User: How does a nanobody grip a surface of strands and loops where greasy, polar and charged side chains lie side by side? The target is a tail protein from metagenomes, possibly just one domain of it.

Target: MPGETDQVKWRGVRPIYGIRGVWPAIDAVRVEAWKSAVGVAIETIYTVPANKKLFIASCFISSRLSANAACYGQVIVTDSGAVVKVYPYIHEYEIAGQMATGMYYMPALEAEAGWLVKVKSSHADLIATGIIHGWLEDA

Starting nanobody: QVQLQESGGGLVEAGGSLRLSCLGSGLTPNTFAMGWFRQAPGKEREFVASIILRNGSTNYADSVKGRFTISRDNAKNTVYLQMSSLKPEDTAVYYCAGDPLYSPFVWGQGTQVTVSS

Co-folded model of the target and the binder:
């Protein structure tokens, strides 16, 4: 008695219509990275590895302003030549104190291999710590 | 392209005065601040003074408070650093800096200030 069984096997493909950044790929690597910019400074939070693409799901700035001053903290993404490609987040300050502010992204923001995620602090009395969460996939 | 060009550096005797100028070209209307940094040989670049362009607020390093004054000519896109009561410790290359929103800081080429005793 011949019976035929067709099995549909899932092959670990992305199920959402070619849109990246909604769900991590099955082999995605989690990224958590932070860096502080102290005073008038810009610092690199994360450099996207070769042959990878970074998906930024959230971006926060934790800040300390030691005296009242109009200033800002900012996260930007540049290519290797310092050309800005994405600017995920900015927060302006005036009153001394500490705070944390940020955004979530859906779909996640994308950064290409070799790009740099940076935090910028605009004032001598400001410490801005840029914090990202996301994941890496193959480019 | 944003370009910053410093001028006014030179040799001056201790107790003297000097006025630095920084001409900005290509600055966006959204430029947040302009300012001055300095770097002595073998030392790290240090903050000197800044001015917030929208409201004229100024900030100074403790080492120069009461001796240096930053100001701006809005019509000319030019920032000035008036240096008075100069000391040999003020000897450095002085750099103009611009702070455009959404971009890295912009730096000038620097101008040498030498204060002789």
């Amino acid at each position: 008695m011949p019976g035929e069984t067709d099995q549909v096997k899932w092959r670990g493909v992305r199920p959402i219509y070619g849109i990246r950044g909604v769900w991590p790929a099955i082999d995605a690597v989690r990224v958590e990275a932070w860096k502080s910019a102290v005073g008038v400074a810009i610092e690199t939070i994360y450099t996207v590895p070769a042959n990878k693409k970074l998906f930024i799901a959230s971006c926060f700035i934790s800040s300390r302003l030691s005296a009242n001053a109009a200033c800002y903290g900012q996260v930007i993404v540049t290519d290797s030549g310092a050309v800005v490609k994405v600017y995920p987040y900015i927060h302006e300050y005036e009153i001394a104190g500490q705070m944390a502010t940020g955004m979530y992204y859906m779909p996640a923001l994308e950064a290409e291999a070799g790009w740099l995620v940076k935090v910028k602090s605009s004032h001598a009395d400001l410490i801005a710590t840029g914090i990202i969460h996301g994941w890496l996939e193959d480019a | 392209q944003v370009q910053l060009q410093e001028s006014g550096g030179g040799l001056v005797e201790a107790g003297g005065s000097l006025r630095l100028s920084c001409l900005g070209s290509g600055l966006t209307p959204n430029t947040f601040a302009m300012g001055w940094f300095r770097q002595a040989p073998g030392k790290e670049r240090e903050f000197v003074a800044s001015i917030i362009l929208r409201n004229g607020s100024t900030n100074y390093a403790d080492s120069v408070k009461g001796r240096f004054t930053i100001s701006r000519d809005n019509a000319k896109n030019t920032v000035y650093l008036q240096m008075s009561s100069l000391k040999p410790e003020d000897t450095a290359v002085y750099y103009c800096a611009g702070d455009p929103l959404y971009s890295p800081f912009v730096w000038g080429q620097g101008t040498q200030v030498t204060v002789s005793s």

Model: It has to cover greasy patches while finding partners for the polar groups it buries. Every structure here, and every gain, loss or tie, is a computational estimate rather than a measurement. Numbering runs sequentially along each chain, not by an antibody scheme. Each variant is compared with the parent, the best design so far. The starting nanobody has no reliably modelled pose, so its contacts are unknown.

User: Does a variant with threonine in place of both the binder's Ile52 (CDR2) and Ser103 (CDR3) lose predicted affinity?

Model: Yes, predicted affinity falls. The pose remains uncertain, and neither change can be blamed alone.

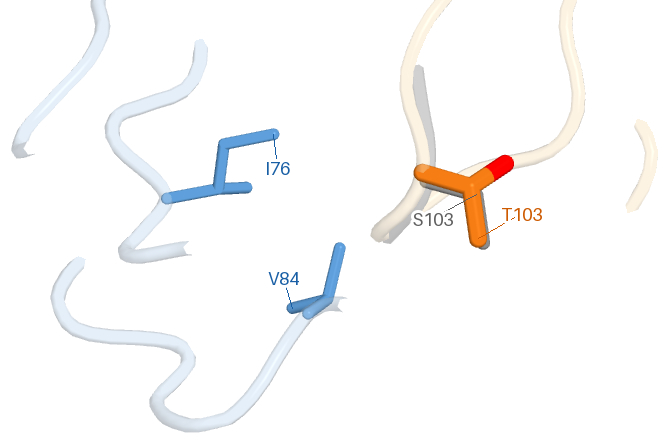
Threonine in place of Ser103, with target Ile76 and Val84; old side chains are gray, new ones orange and target residues blue. Dashes in these pictures mark polar contacts in a single prediction; the description keeps to bonds found in a majority of the models.

User: Does leucine in place of Ile52, alone, leave affinity intact?

Model: Yes, predicted affinity holds. Leucine just grazes target Ala70, and the two similar side chains may be interchangeable here. The parent stays.

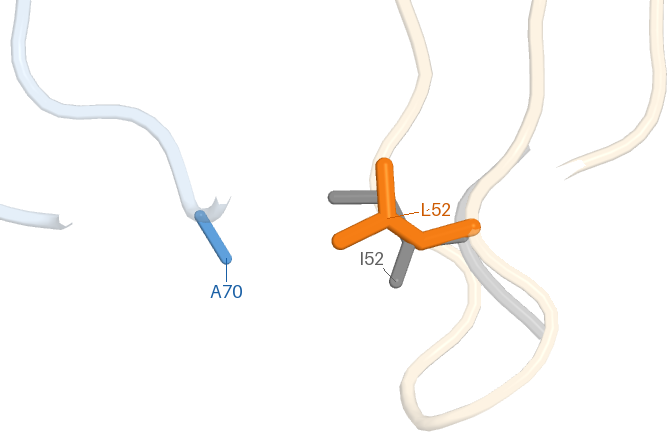
Leucine in place of Ile52, with target Ala70.

User: Does lysine in place of the binder's Asp99, in CDR3, leave binding unchanged?

Model: No, predicted binding goes down. This reverses a charge, but no dependable pose shows what that disturbs.

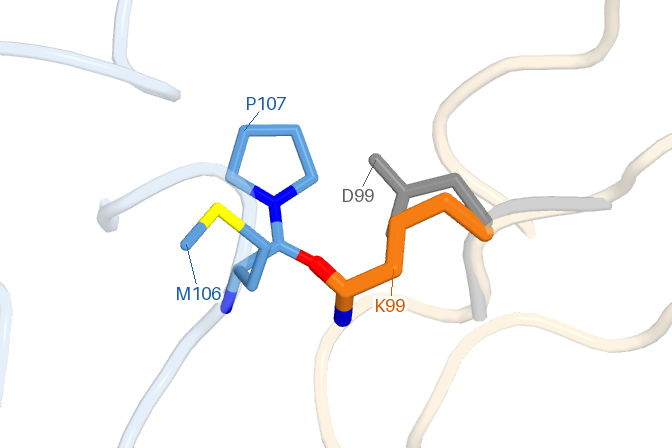
Lysine in place of Asp99, with target Met106 and Pro107, the old binder laid onto the new pose.

User: Is threonine in place of Asp99 favourable?

Model: No, it is predicted to be unfavourable, again without a settled pose. Both a neutral and a positive replacement fall short, suggesting that the acid itself matters.

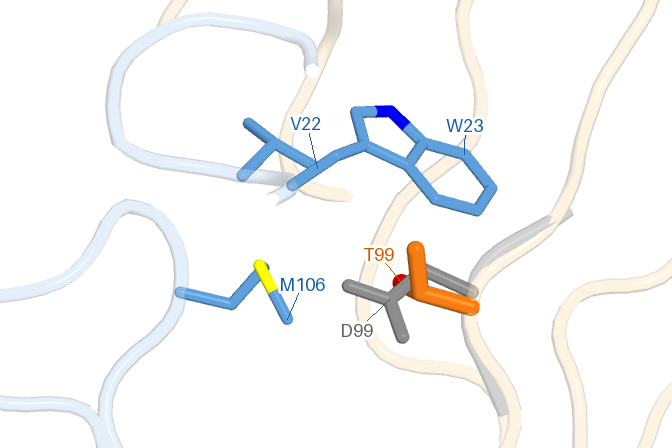
Threonine in place of Asp99, with target Val22, Trp23 and Met106, the old binder laid onto the new pose.

User: Would you expect leucine in place of the binder's Phe105, in CDR3, to help engagement?

Model: No, it is expected to hinder it. Leucine is greasy but smaller and not aromatic; the pose is too uncertain to say which difference counts.

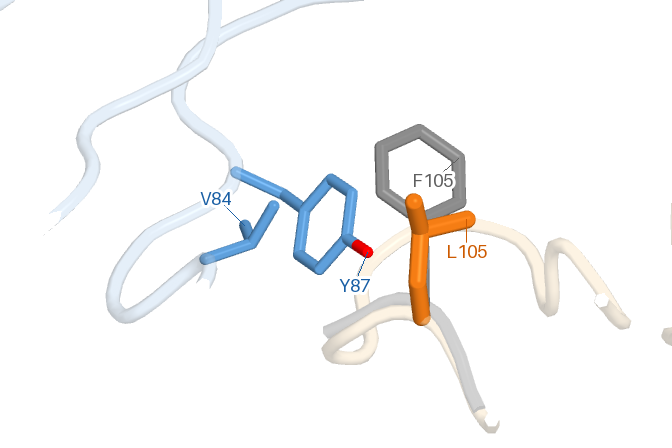
Leucine in place of Phe105, with target Val84 and Tyr87, the old binder laid onto the new pose.

User: Does the variant with tyrosine in place of the binder's Phe32, in CDR1, lose affinity?

Model: No, predicted affinity is preserved. The added hydroxyl seems tolerated, but the pose is still unresolved, and phenylalanine stays.

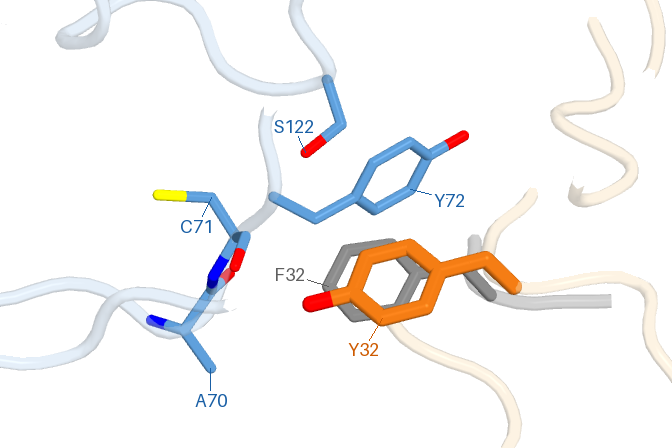
Tyrosine in place of Phe32, with target Ala70, Cys71, Tyr72 and Ser122.

User: Does serine in place of Phe32, with tyrosine in place of Leu101 in CDR3, leave affinity intact?

Model: No, predicted affinity drops. Either the lost ring or the added bulk could be responsible, and no trustworthy pose separates them.

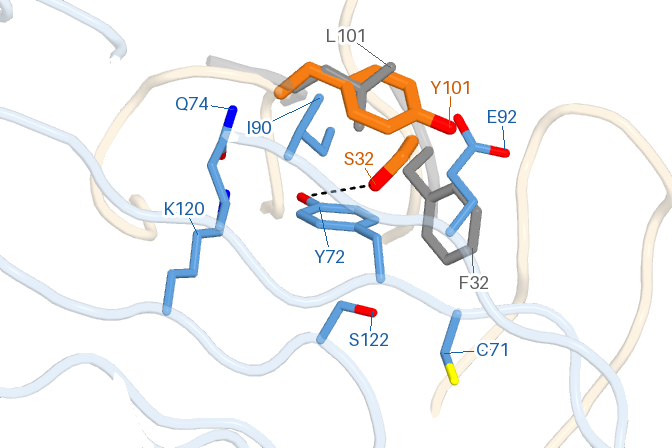
Serine in place of Phe32 and tyrosine in place of Leu101, with target Cys71, Tyr72, Gln74, Ile90, Glu92, Lys120 and Ser122.

User: Does histidine in place of Phe32 leave binding unchanged?

Model: Yes, it is about the same in the prediction. Histidine rests against target Tyr72, and several kinds of ring appear to serve here. The parent is still the starting design.

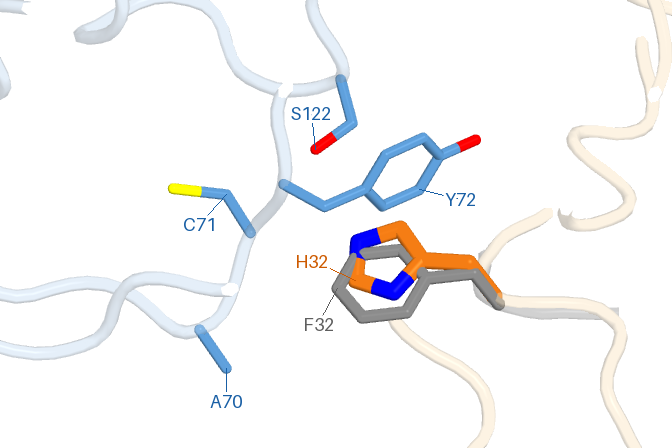
Histidine in place of Phe32, with target Ala70, Cys71, Tyr72 and Ser122.

User: Is histidine in place of the binder's Tyr102, in CDR3, favourable?

Model: Yes, it is predicted to be favourable, and this variant becomes the parent. His102 hydrogen-bonds to target Gln74 through both side chain and backbone, and lies against target Tyr87. The smaller ring probably places a polar nitrogen where the glutamine can reach it.

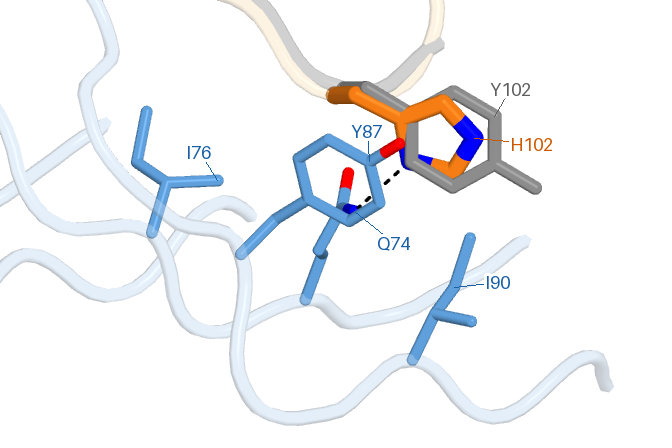
Histidine in place of Tyr102, with target Gln74, Ile76, Tyr87 and Ile90.

User: The binder's Pro104, in CDR3, sits against target Ile76 and Val84. Would you expect glutamate in its place to help?

Model: Yes, it is expected to help, and it is carried forward. Glu104 contacts target Ala82 and forms a salt bridge with target Lys118. The gain could come from that pairing or from freeing the loop of proline's constraint.

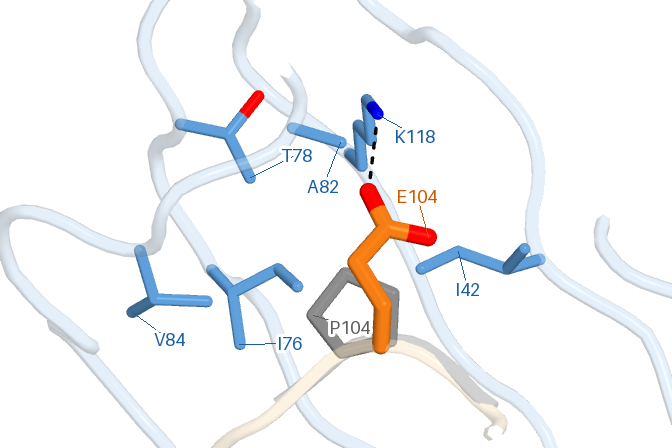
Glutamate in place of Pro104, with target Ile42, Ile76, Thr78, Ala82, Val84 and Lys118.

User: The binder's Asn59, in CDR2, touches target His123, and its Ser103 has a backbone hydrogen bond to target Lys120. Does a variant with lysine in place of Asn59 and aspartate in place of Ser103 lose affinity?

Model: No, it gains a great deal of predicted affinity, and both changes enter the parent. Lys59 lies along target His123, Ala124 and Asp125, forming a salt bridge with the last. Asp103 keeps the backbone bond. Better charge matching is a plausible reason, but neither change is tested alone.

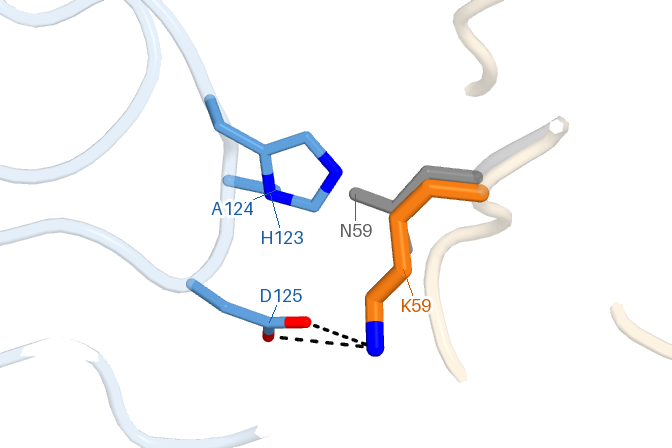
Lysine in place of Asn59, with target His123, Ala124 and Asp125.

User: The binder's His102 engages target Gln74 and Tyr87, while its Phe105 covers target Val40, Ala41, Ile42 and Lys120. Does methionine in place of His102, with glutamine in place of Phe105, leave affinity intact?

Model: No, predicted affinity drops sharply, and the pose becomes unreliable. Methionine cannot reproduce histidine's side-chain hydrogen bond, and glutamine is a poor cover for a greasy patch. Either or both may be responsible.

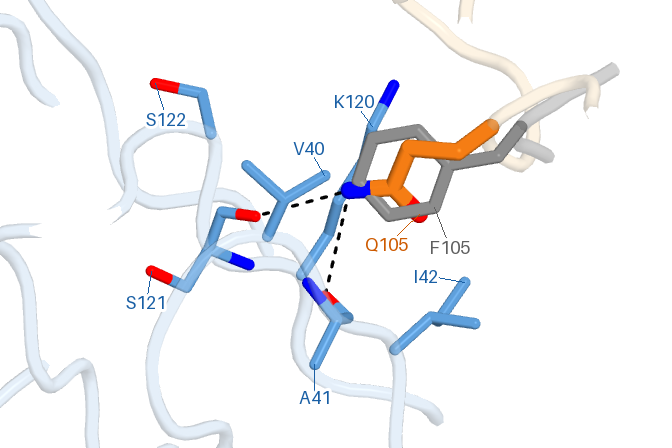
Glutamine in place of Phe105, with target Val40, Ala41, Ile42, Lys120, Ser121 and Ser122.

User: The binder's Leu101 leans on target Tyr72. Does aspartate in its place, with isoleucine in place of Phe105 on that same patch, leave binding unchanged?

Model: No, predicted binding goes far down. Asp101 only brushes target Tyr72 and Ile90, and Ile105 keeps Val40 to Ile42 but misses Lys120. The binder's framework Phe47 also loses target Val40, and His102 loses its backbone bond to Gln74. The interface seems to loosen broadly, though the blame cannot be divided.

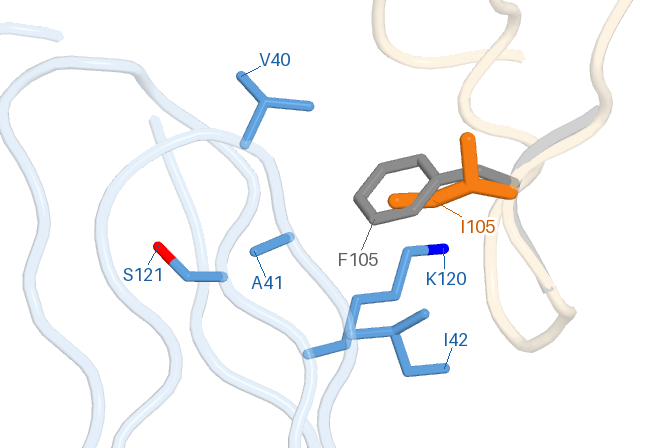
Isoleucine in place of Phe105, with target Val40, Ala41, Ile42, Lys120 and Ser121.

User: The binder's Asp99 now touches and hydrogen-bonds to target Tyr72, and forms a salt bridge with target Lys120. Is asparagine in its place favourable?

Model: No, it is predicted to be strongly unfavourable. Asparagine hydrogen-bonds to both residues, but the salt bridge and the packing on Tyr72 are gone. Its shape is nearly the same, so the negative charge is probably what matters, consistent with the lysine and threonine variants.

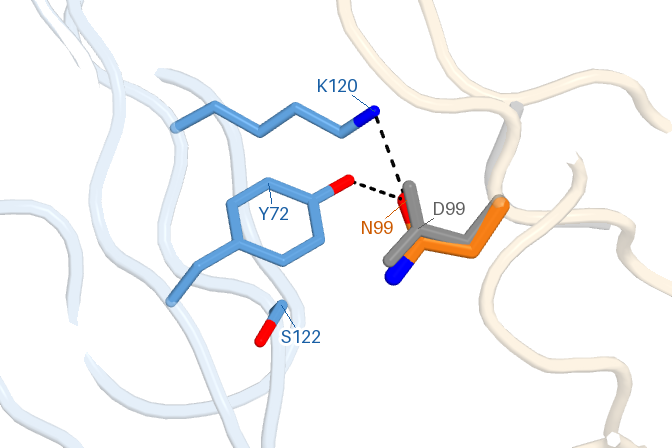
Asparagine in place of Asp99, with target Tyr72, Lys120 and Ser122.

User: The binder's Glu104 contacts target Ala82 and pairs with Lys118. Would you expect leucine in its place to help?

Model: No, predicted engagement seems unaffected, and glutamate stays. Leucine keeps the Ala82 contact without the salt bridge. The earlier gain here may therefore owe more to removing proline, or reaching Ala82, than to charge.

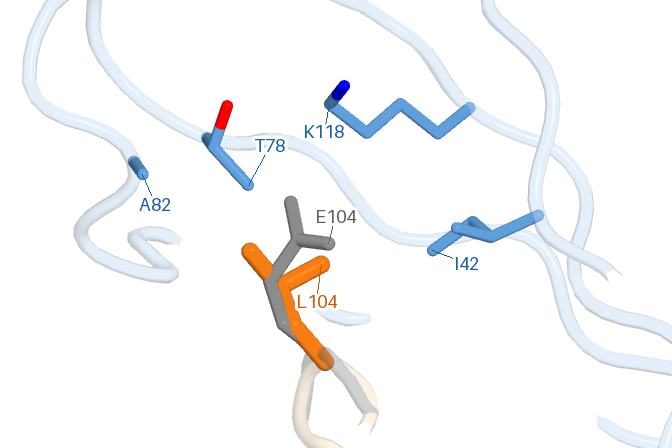
Leucine in place of Glu104, with target Ile42, Thr78, Ala82 and Lys118.

User: The binder's Asn55, in CDR2, makes glancing contact with target Ala70. Does the variant with lysine in its place lose affinity?

Model: No, predicted affinity is preserved, and the parent stays. Lysine settles against Ala70 and forms a salt bridge with target Glu94. Perhaps the cost of taking both charges from water cancels the benefit.

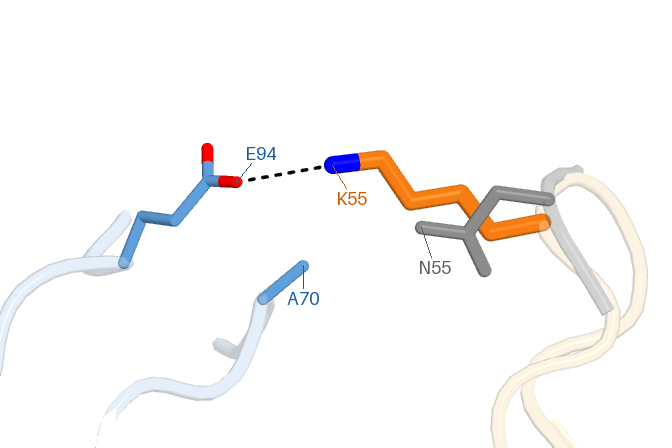
Lysine in place of Asn55, with target Ala70 and Glu94.

User: Which design is best overall?

Model: The one carrying Lys59, His102, Asp103 and Glu104. It is predicted to bind far better than the start, with a confidently modelled interface.

Final nanobody: QVQLQESGGGLVEAGGSLRLSCLGSGLTPNTFAMGWFRQAPGKEREFVASIILRNGSTKYADSVKGRFTISRDNAKNTVYLQMSSLKPEDTAVYYCAGDPLHDEFVWGQGTQVTVSS

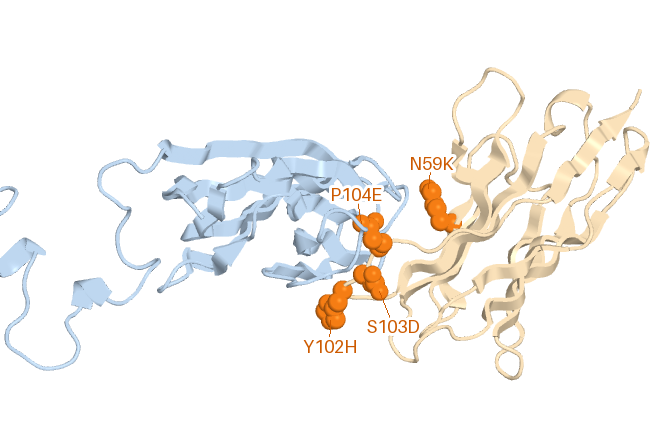
The final complex, target pale blue and binder pale orange, with side chains that differ from the start as orange spheres.

User: What does this target want from a binder?

Model: The predictions favour an interface carried by CDR3 and centred on target Lys120 and Tyr72. Binder position 99 wants aspartate, which engages both, while backbone bonds at 100 and 103 also hold Lys120. Histidine at 102 suits target Gln74 and Tyr87. Phenylalanine at 105 covers target Val40 to Ile42, supported by framework Phe37 and Phe47 on Val40. Leucine at 101 and a ring at 32 lie against Tyr72. Lysine at 59, facing target Asp125, is favoured together with aspartate at 103.

There is more freedom at 52, 55 and 104, although glutamate at 104 is preferred to proline. The predictions argue against removing the charge at 99, shrinking Phe105, or assuming that every added salt bridge strengthens binding.